# Reshaping a minibinder for a Klebsiella glycosyltransferase

The target was a glycosyltransferase family 2 protein from Klebsiella, possibly a single domain of it.

Target sequence: MCKVSVIVPVYNVEKYLPECIDSLLKQTFEDVEFIFVNDGSTDLSSNILEKYKELDQRIIIINKTNGGVVTTRPIGLKSATGQYIMFLDSDDTLPPNAIETMYSLANSNNCERLC

Starting minibinder: QPPLLRIVETPAEAPGRRPTYQALIPLDPDAPAVFQIDSPAVRRVLEISLDYRAYRQNREAIDRILARALEDPEIEVEELREEFEAVIERVRSQ

This is the structural model for those sequences.
């Protein structure tokens, strides 16, 4: 069981996927799992995912037939074991301290209100 | 239990990074959700009393607020708070 589950839908994103995965592996927050849901990609996306899975045990790959993001996110959620979930698009990247920053705020003792 | 809304602003972390937003959503209804908005000029991190079920039910409204804040880094913090409070109020009335 981990603190954060990052769910990434993947469909024909071979051009962007390496940068997305690299940004996740560089996160300063370590108690995290990365769930990639491959929505029936026909490009090199699947090969890229398998290559990265060999490098990092936190990567989880789920393969499904194509159905679009509306079908992909629930599958990732069902696999998630984290206290929190985060969705990330496979053509996006995450700054190195993003998960740590958000998780720390969610668990801080919050005696002040900004509004 | 009143909603908890906290906004923290910091300088943008990386020049040239594509603007985006992220959401950290709790499965425990007692824990707060966190939204991070990374615009070219500023990062805003918001803490909101909202769980995954409420988020999913109101996702379109939340996404519109986040997208607008991403496109307009000059939007006032108070205006952003008011828009989220409207969503929170709708959730609590359900």
């Amino acid at each position: 069981m981990c603190k954060v589950s990052v769910i990434v839908p993947v469909y024909n994103v071979e051009k962007y996927l390496p940068e997305c995965i690299d940004s996740l592996l560089k996160q300063t927050f370590e108690d995290v799992e990365f769930i990639f849901v491959n929505d029936g990609s026909t490009d090199l996306s699947s090969n890229i995912l398998e290559k990265y899975k060999e490098l990092d045990q936190r990567i989880i790959i789920i393969n499904k037939t194509n159905g679009g993001v509306v079908t992909t996110r629930p599958i990732g959620l069902k696999s998630a074991t984290g206290q929190y979930i985060m969705f990330l698009d496979s053509d996006d990247t995450l700054p190195p301290n993003a998960i740590e920053t958000m998780y720390s705020l969610a668990n801080s003792n919050n005696c002040e209100r900004l509004c | 239990q009143p909603p908890l809304l906290r906004i923290v602003e910091t300088p943008a972390e990386a020049p040239g990074r594509r603007p985006t937003y992220q959401a950290l959503i709790p499965l425990d209804p007692d824990a707060p959700a966190v939204f991070q908005i990374d615009s070219p000029a500023v990062r805003r991190v918001l803490e909101i009393s909202l769980d995954y079920r409420a988020y999913r039910q109101n996702r379109e409204a939340i996404d519109r607020i986040l997208a607008r804040a991403l496109e307009d880094p000059e939007i006032e913090v108070e205006e952003l708070r008011e828009e989220f409070e409207a969503v929170i109020e709708r959730v609590r009335s359900q």

All the structures and outcomes here came from computational predictions assessed at the interface, and none was measured.

1. R81H scored below the starting design, which remained the baseline. R81 sat in the binder's second helix with no lasting contact to the target, yet with histidine there the complex could not be modelled with confidence. The contacts offered no explanation.

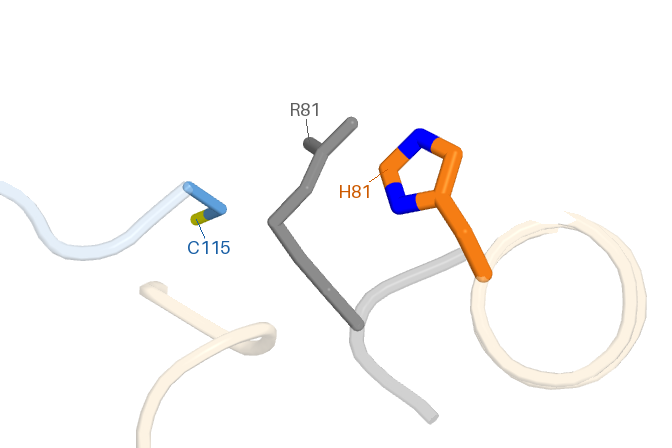
R81H near target C115, with the old side chain in gray, the new one in orange and target residues in blue. Here and below, any dashes link polar atoms that lie close in one sampled model; the discussion ignores those that don't recur across predictions.

2. L24T was predicted to diminish binding sharply. From the binder's second strand, L24 had nestled against target V4, Y84, M86 and M102, and the mutant had no reliable docking position. Threonine is shorter and partly polar, so it probably could not fill this greasy patch.

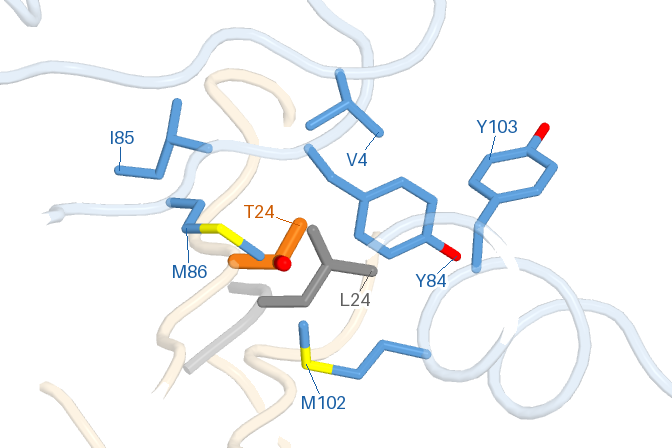
L24T with target V4, Y84, M86 and M102.

3. With L5H, E13Q and R43Y together, computed binding went far down. Binder L5 had only grazed target R113, and E13 had brushed P95 to N97, while R43 in the fourth strand had hydrogen-bonded to target N97. The mutant's placement was uncertain. Losing that bond may have mattered, but the three substitutions could not be separated.

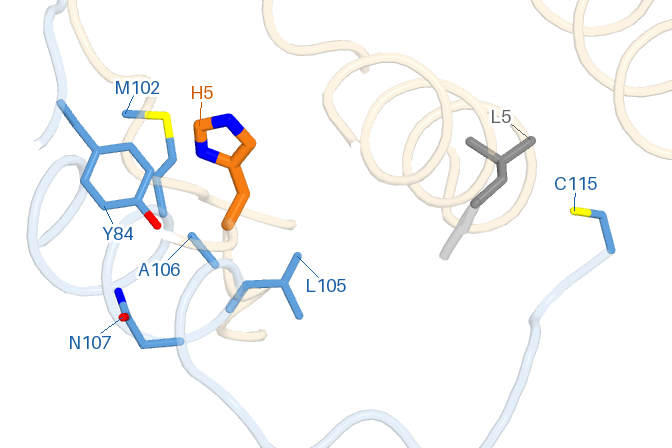
L5H with target residues including Y84, M102 and L105.

4. The combination of L4M, E13I and V45A scored below the baseline and gave no trustworthy complex. Binder loop residues L4 and E13 had contributed little contact, whereas V45 in the fourth strand had rested on target L105. Trimming it to alanine may have removed useful hydrophobic cover.

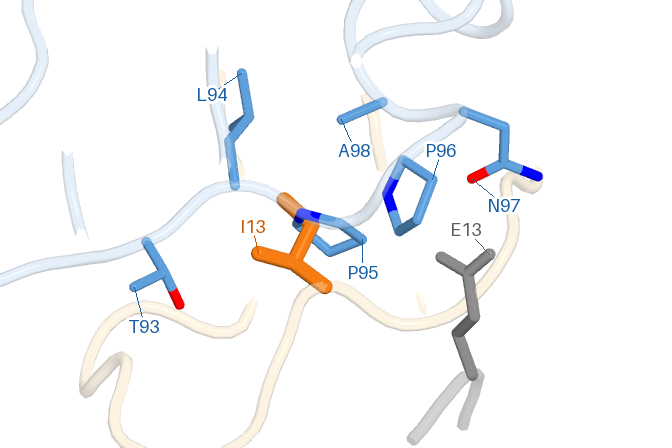
E13I beside target residues T93 to A98.

5. E47F was predicted to boost binding greatly, and it became the baseline. In the binder's fourth strand, the glutamate had leaned on target L105 alone, while phenylalanine lay across T101, M102 and L105. A broad, nonpolar ring presumably suited this largely hydrophobic helix face better than a charged group. Binder V8, L27 and V34 also gained packing against target L114, Q83 and L105, respectively, although R17 and T20 each lost a hydrogen bond and R17 left target P95.

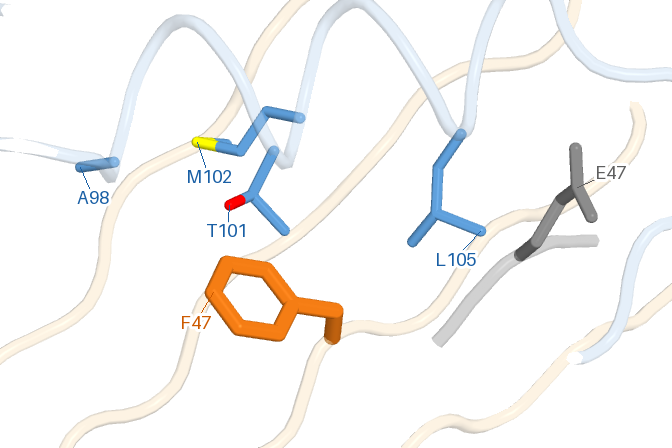
E47F with target A98, T101, M102 and L105.

6. A mutant carrying P2I, R6F and A23K scored far below the new baseline. Binder P2 and A23 had made only glancing contacts, but R6 in the first strand had hydrogen-bonded to the backbone of target L105, S108 and C111. No dependable arrangement emerged for the mutant. A phenylalanine side chain cannot make those bonds, though placing a lysine near target I85, M86 and F87 could also have hurt.

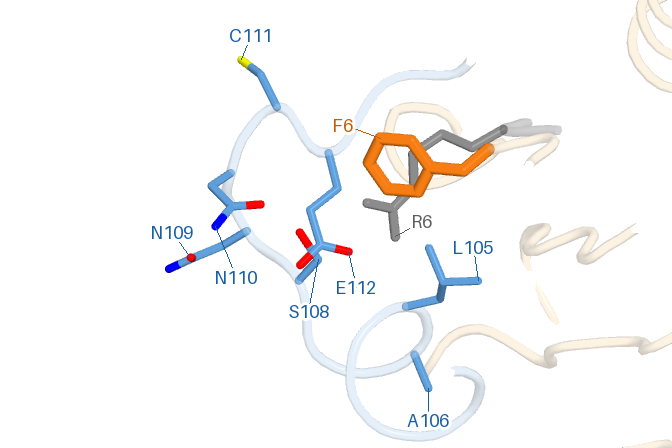
R6F with target L105, S108, C111 and their neighbours.

7. Computed binding went down steeply with Q1M, Q22Y, A31V and F47Y. The binder shifted on the target, and Y47 only skimmed target L105 where F47 had covered three residues. Binder Y22 added target M102 to its contact with L94, V31 stayed on target Y84, and M1 made no lasting contact. Binder R6, L27 and P32 all lost packing. The added hydroxyl at position 47 may have fitted poorly on the helix, but it was not tested alone.

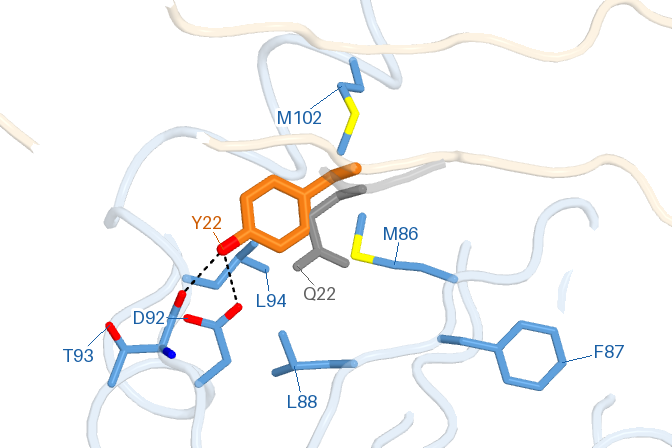
Q22Y with target residues including M86, L94 and M102.

8. Combining I25L, P26A and F35M was predicted to diminish binding heavily. In the binder's second strand, I25 had paired backbone to backbone with target I85, and P26 had sat against target Y84. Binder F35, in the third strand, had hardly reached target M102. With no credible model of the mutant complex, a disturbed strand pairing was only one possible cause.

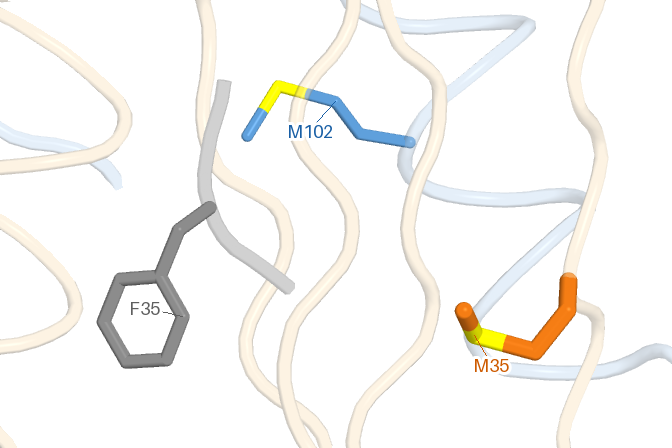
F35M with target M102.

9. T20R, L24W and F47V together scored far below the baseline, leaving the binder's position unresolved. Binder T20 had only brushed target D92, but the other two substitutions altered major hydrophobic contacts. Tryptophan may have been too bulky for the patch around target V4 and M86, and valine too short to span T101, M102 and L105.

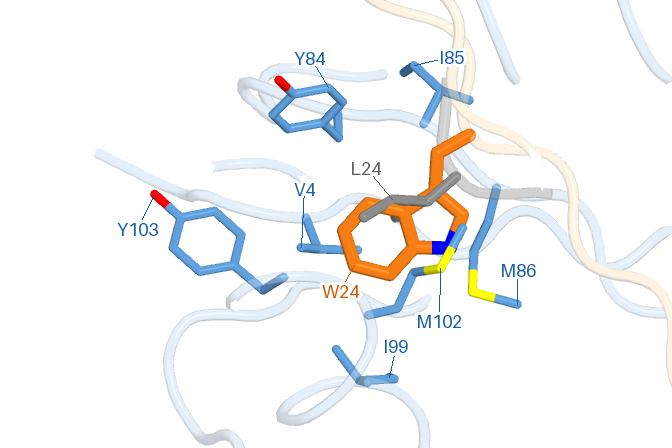
L24W with target residues including V4, Y84, M86 and M102.

10. Computed binding went up with P2I, P32Q and S49V, and all three were carried forward. Binder I2 and V49 touched target N109 and L105, respectively, as lightly as their predecessors had. In the third strand, Q32 traded proline's packing on target A106 for several faint contacts. Binder Q22 gained target M102, while R6 and L27 lost some packing. Valine favors strands and would suit a neighbour like L105, but the contacts did not clearly account for the gain.

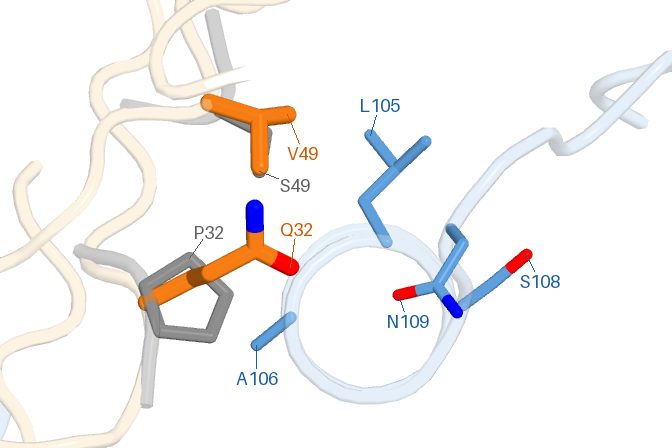
P32Q and S49V with target L105, A106, S108 and N109.

11. I25L alone scored about level with the baseline and was not kept. Binder L25 preserved the backbone hydrogen bond to target I85, as expected for a contact that does not use the side chain, although R6 lost its bond to the backbone of target S108. In hindsight, P26A or F35M looked the likelier trouble in mutant 8.

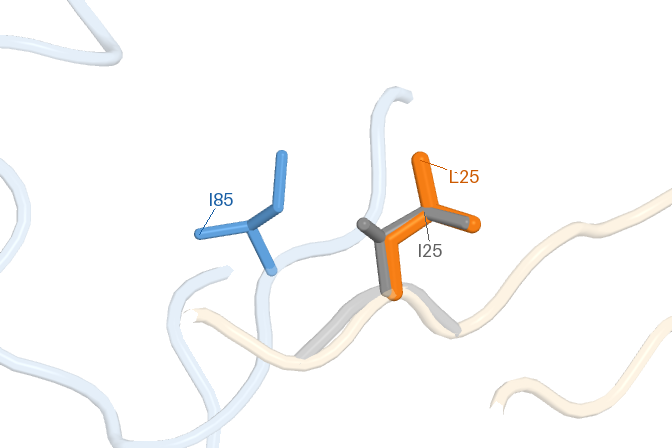
I25L with target I85.

12. P26M sent computed binding far down. Binder P26 had lain against target Y84, right beside the paired backbones, and the methionine mutant could not be placed reliably. Proline both restrains the backbone and stacks well on aromatic rings, and a flexible methionine probably replaced neither role.

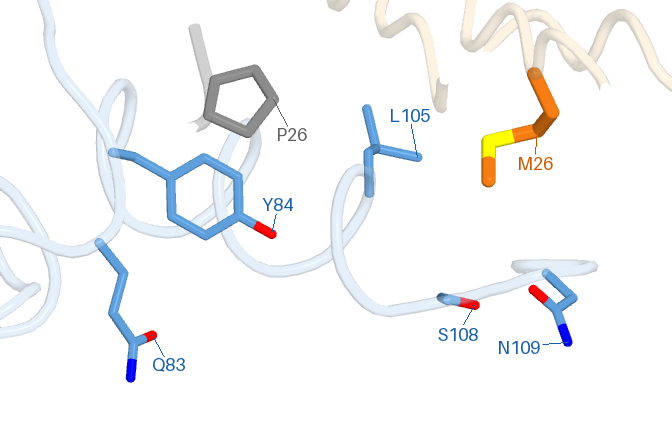
P26M with target residues including Q83 and Y84.

13. The set R6I, P26A and Q36H was predicted to diminish binding severely, with no convincing complex. Binder R6 had hydrogen-bonded to the backbone of target L105 and S108, which an isoleucine side chain cannot do. P26 had rested on target Y84, and Q36 in the third strand on M102. Any of these losses could have contributed, and the result fitted the earlier drops involving positions 6 and 26.

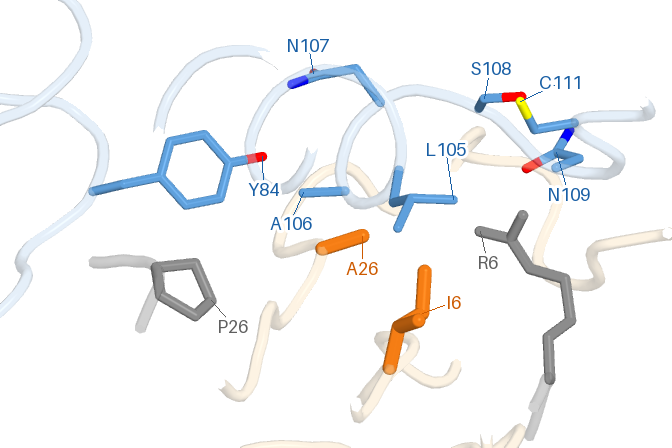
R6I and P26A with target residues including Y84, L105 and S108.

14. F47M scored far below the baseline. The binder's phenylalanine had covered target T101, M102 and L105, whereas methionine yielded no well-defined docking. Being hydrophobic was apparently not enough here, and the flat, rigid shape of the ring seemed to matter too.

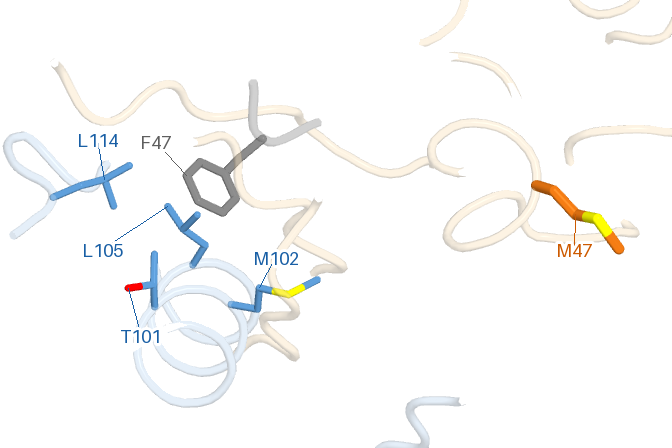
F47M with target T101, M102, L105 and L114.

15. With V34G, computed binding went down by a wide margin, and the mutant's placement became uncertain. From the binder's third strand, V34 had pressed against target M102, L105 and A106. Glycine removes that side chain and tends to destabilize strands, so it probably cost both packing and support.

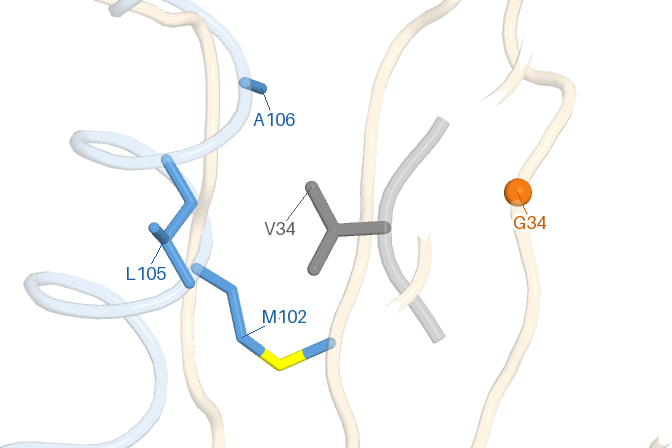
V34G with target M102, L105 and A106.

16. A12G, P15Y and Q32P left computed binding essentially unchanged, so the baseline stayed. Binder loop positions 12 and 15 had no lasting target contact before or after. The restored P32 packed on target A106 again, and binder L27 regained target Q83. This suggested that glutamine at position 32 had not been essential to the gain in mutant 10.

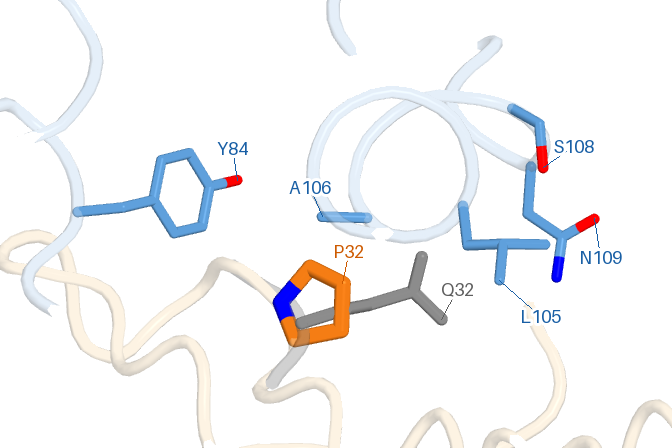
Q32P with target Y84, L105, A106, S108 and N109.

17. I2P, Q32S, Q36M and D38E together scored above the baseline and were kept. In the binder's third strand, M36 reached target A98 as well as M102, and E38 came lightly against target P95. Binder S32 only grazed the target, and the restored P2 made no lasting contact. Binder R17 gained a hydrogen bond to target T93 and packing on P95, while R6 lost its bond to the S108 backbone and Q22 left M102. Methionine's nonpolar reach along the helix was a plausible contributor, though no mutant isolated it.

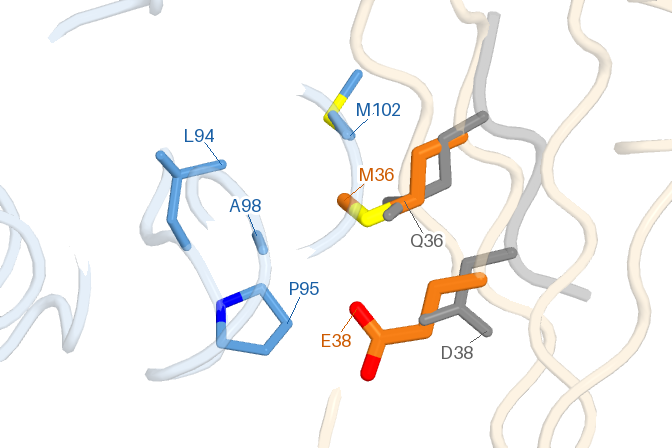
Q36M and D38E with target L94, P95, A98 and M102.

That mutant was the best design overall. It differed from the start by P32S, Q36M, D38E, E47F and S49V, scored far above it, and had a confidently predicted interface.

Final minibinder: QPPLLRIVETPAEAPGRRPTYQALIPLDPDASAVFMIESPAVRRVLFIVLDYRAYRQNREAIDRILARALEDPEIEVEELREEFEAVIERVRSQ

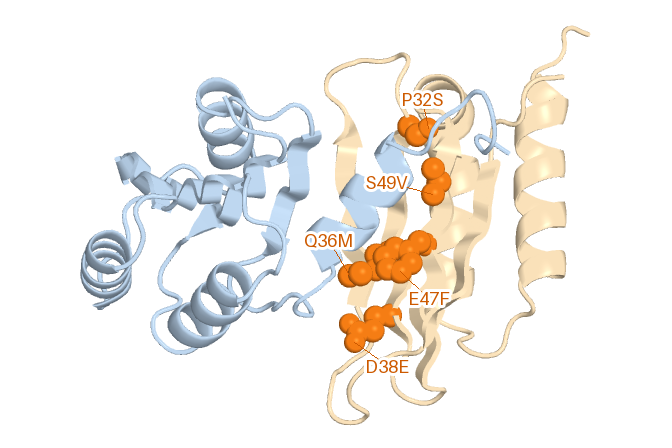
The final complex, with the target in pale blue, the binder in pale orange and side chains that differ from the start as orange spheres.

For this target, the predictions favored hydrophobic cover of the helix from A98 to A106. Phenylalanine at binder position 47 gave the clearest gain, spanning target T101, M102 and L105, with binder V34, M36 and V49 packing along the same helix. Next to it, the models favored a mid-sized leucine at binder position 24, set among target V4, Y84, M86, M102 and Y103, and a proline at 26 against target Y84. Binder positions 25 and 27 supplied backbone bonds to target I85 and Q83, and either isoleucine or leucine served at 25.

Arginines held the polar edges in the final model. Binder R6 hydrogen-bonded to target L105 and S108, R17 bonded to T93, and R18 formed salt bridges with D91 and D92, although R17 and R18 were never varied.

The predictions argued against threonine at binder position 24, methionine at 26, glycine at 34, and glutamate or methionine at 47. Tryptophan at 24, alanine at 26, tyrosine or valine at 47, and nonpolar replacements for R6 also looked unfavorable, but were seen only alongside other substitutions.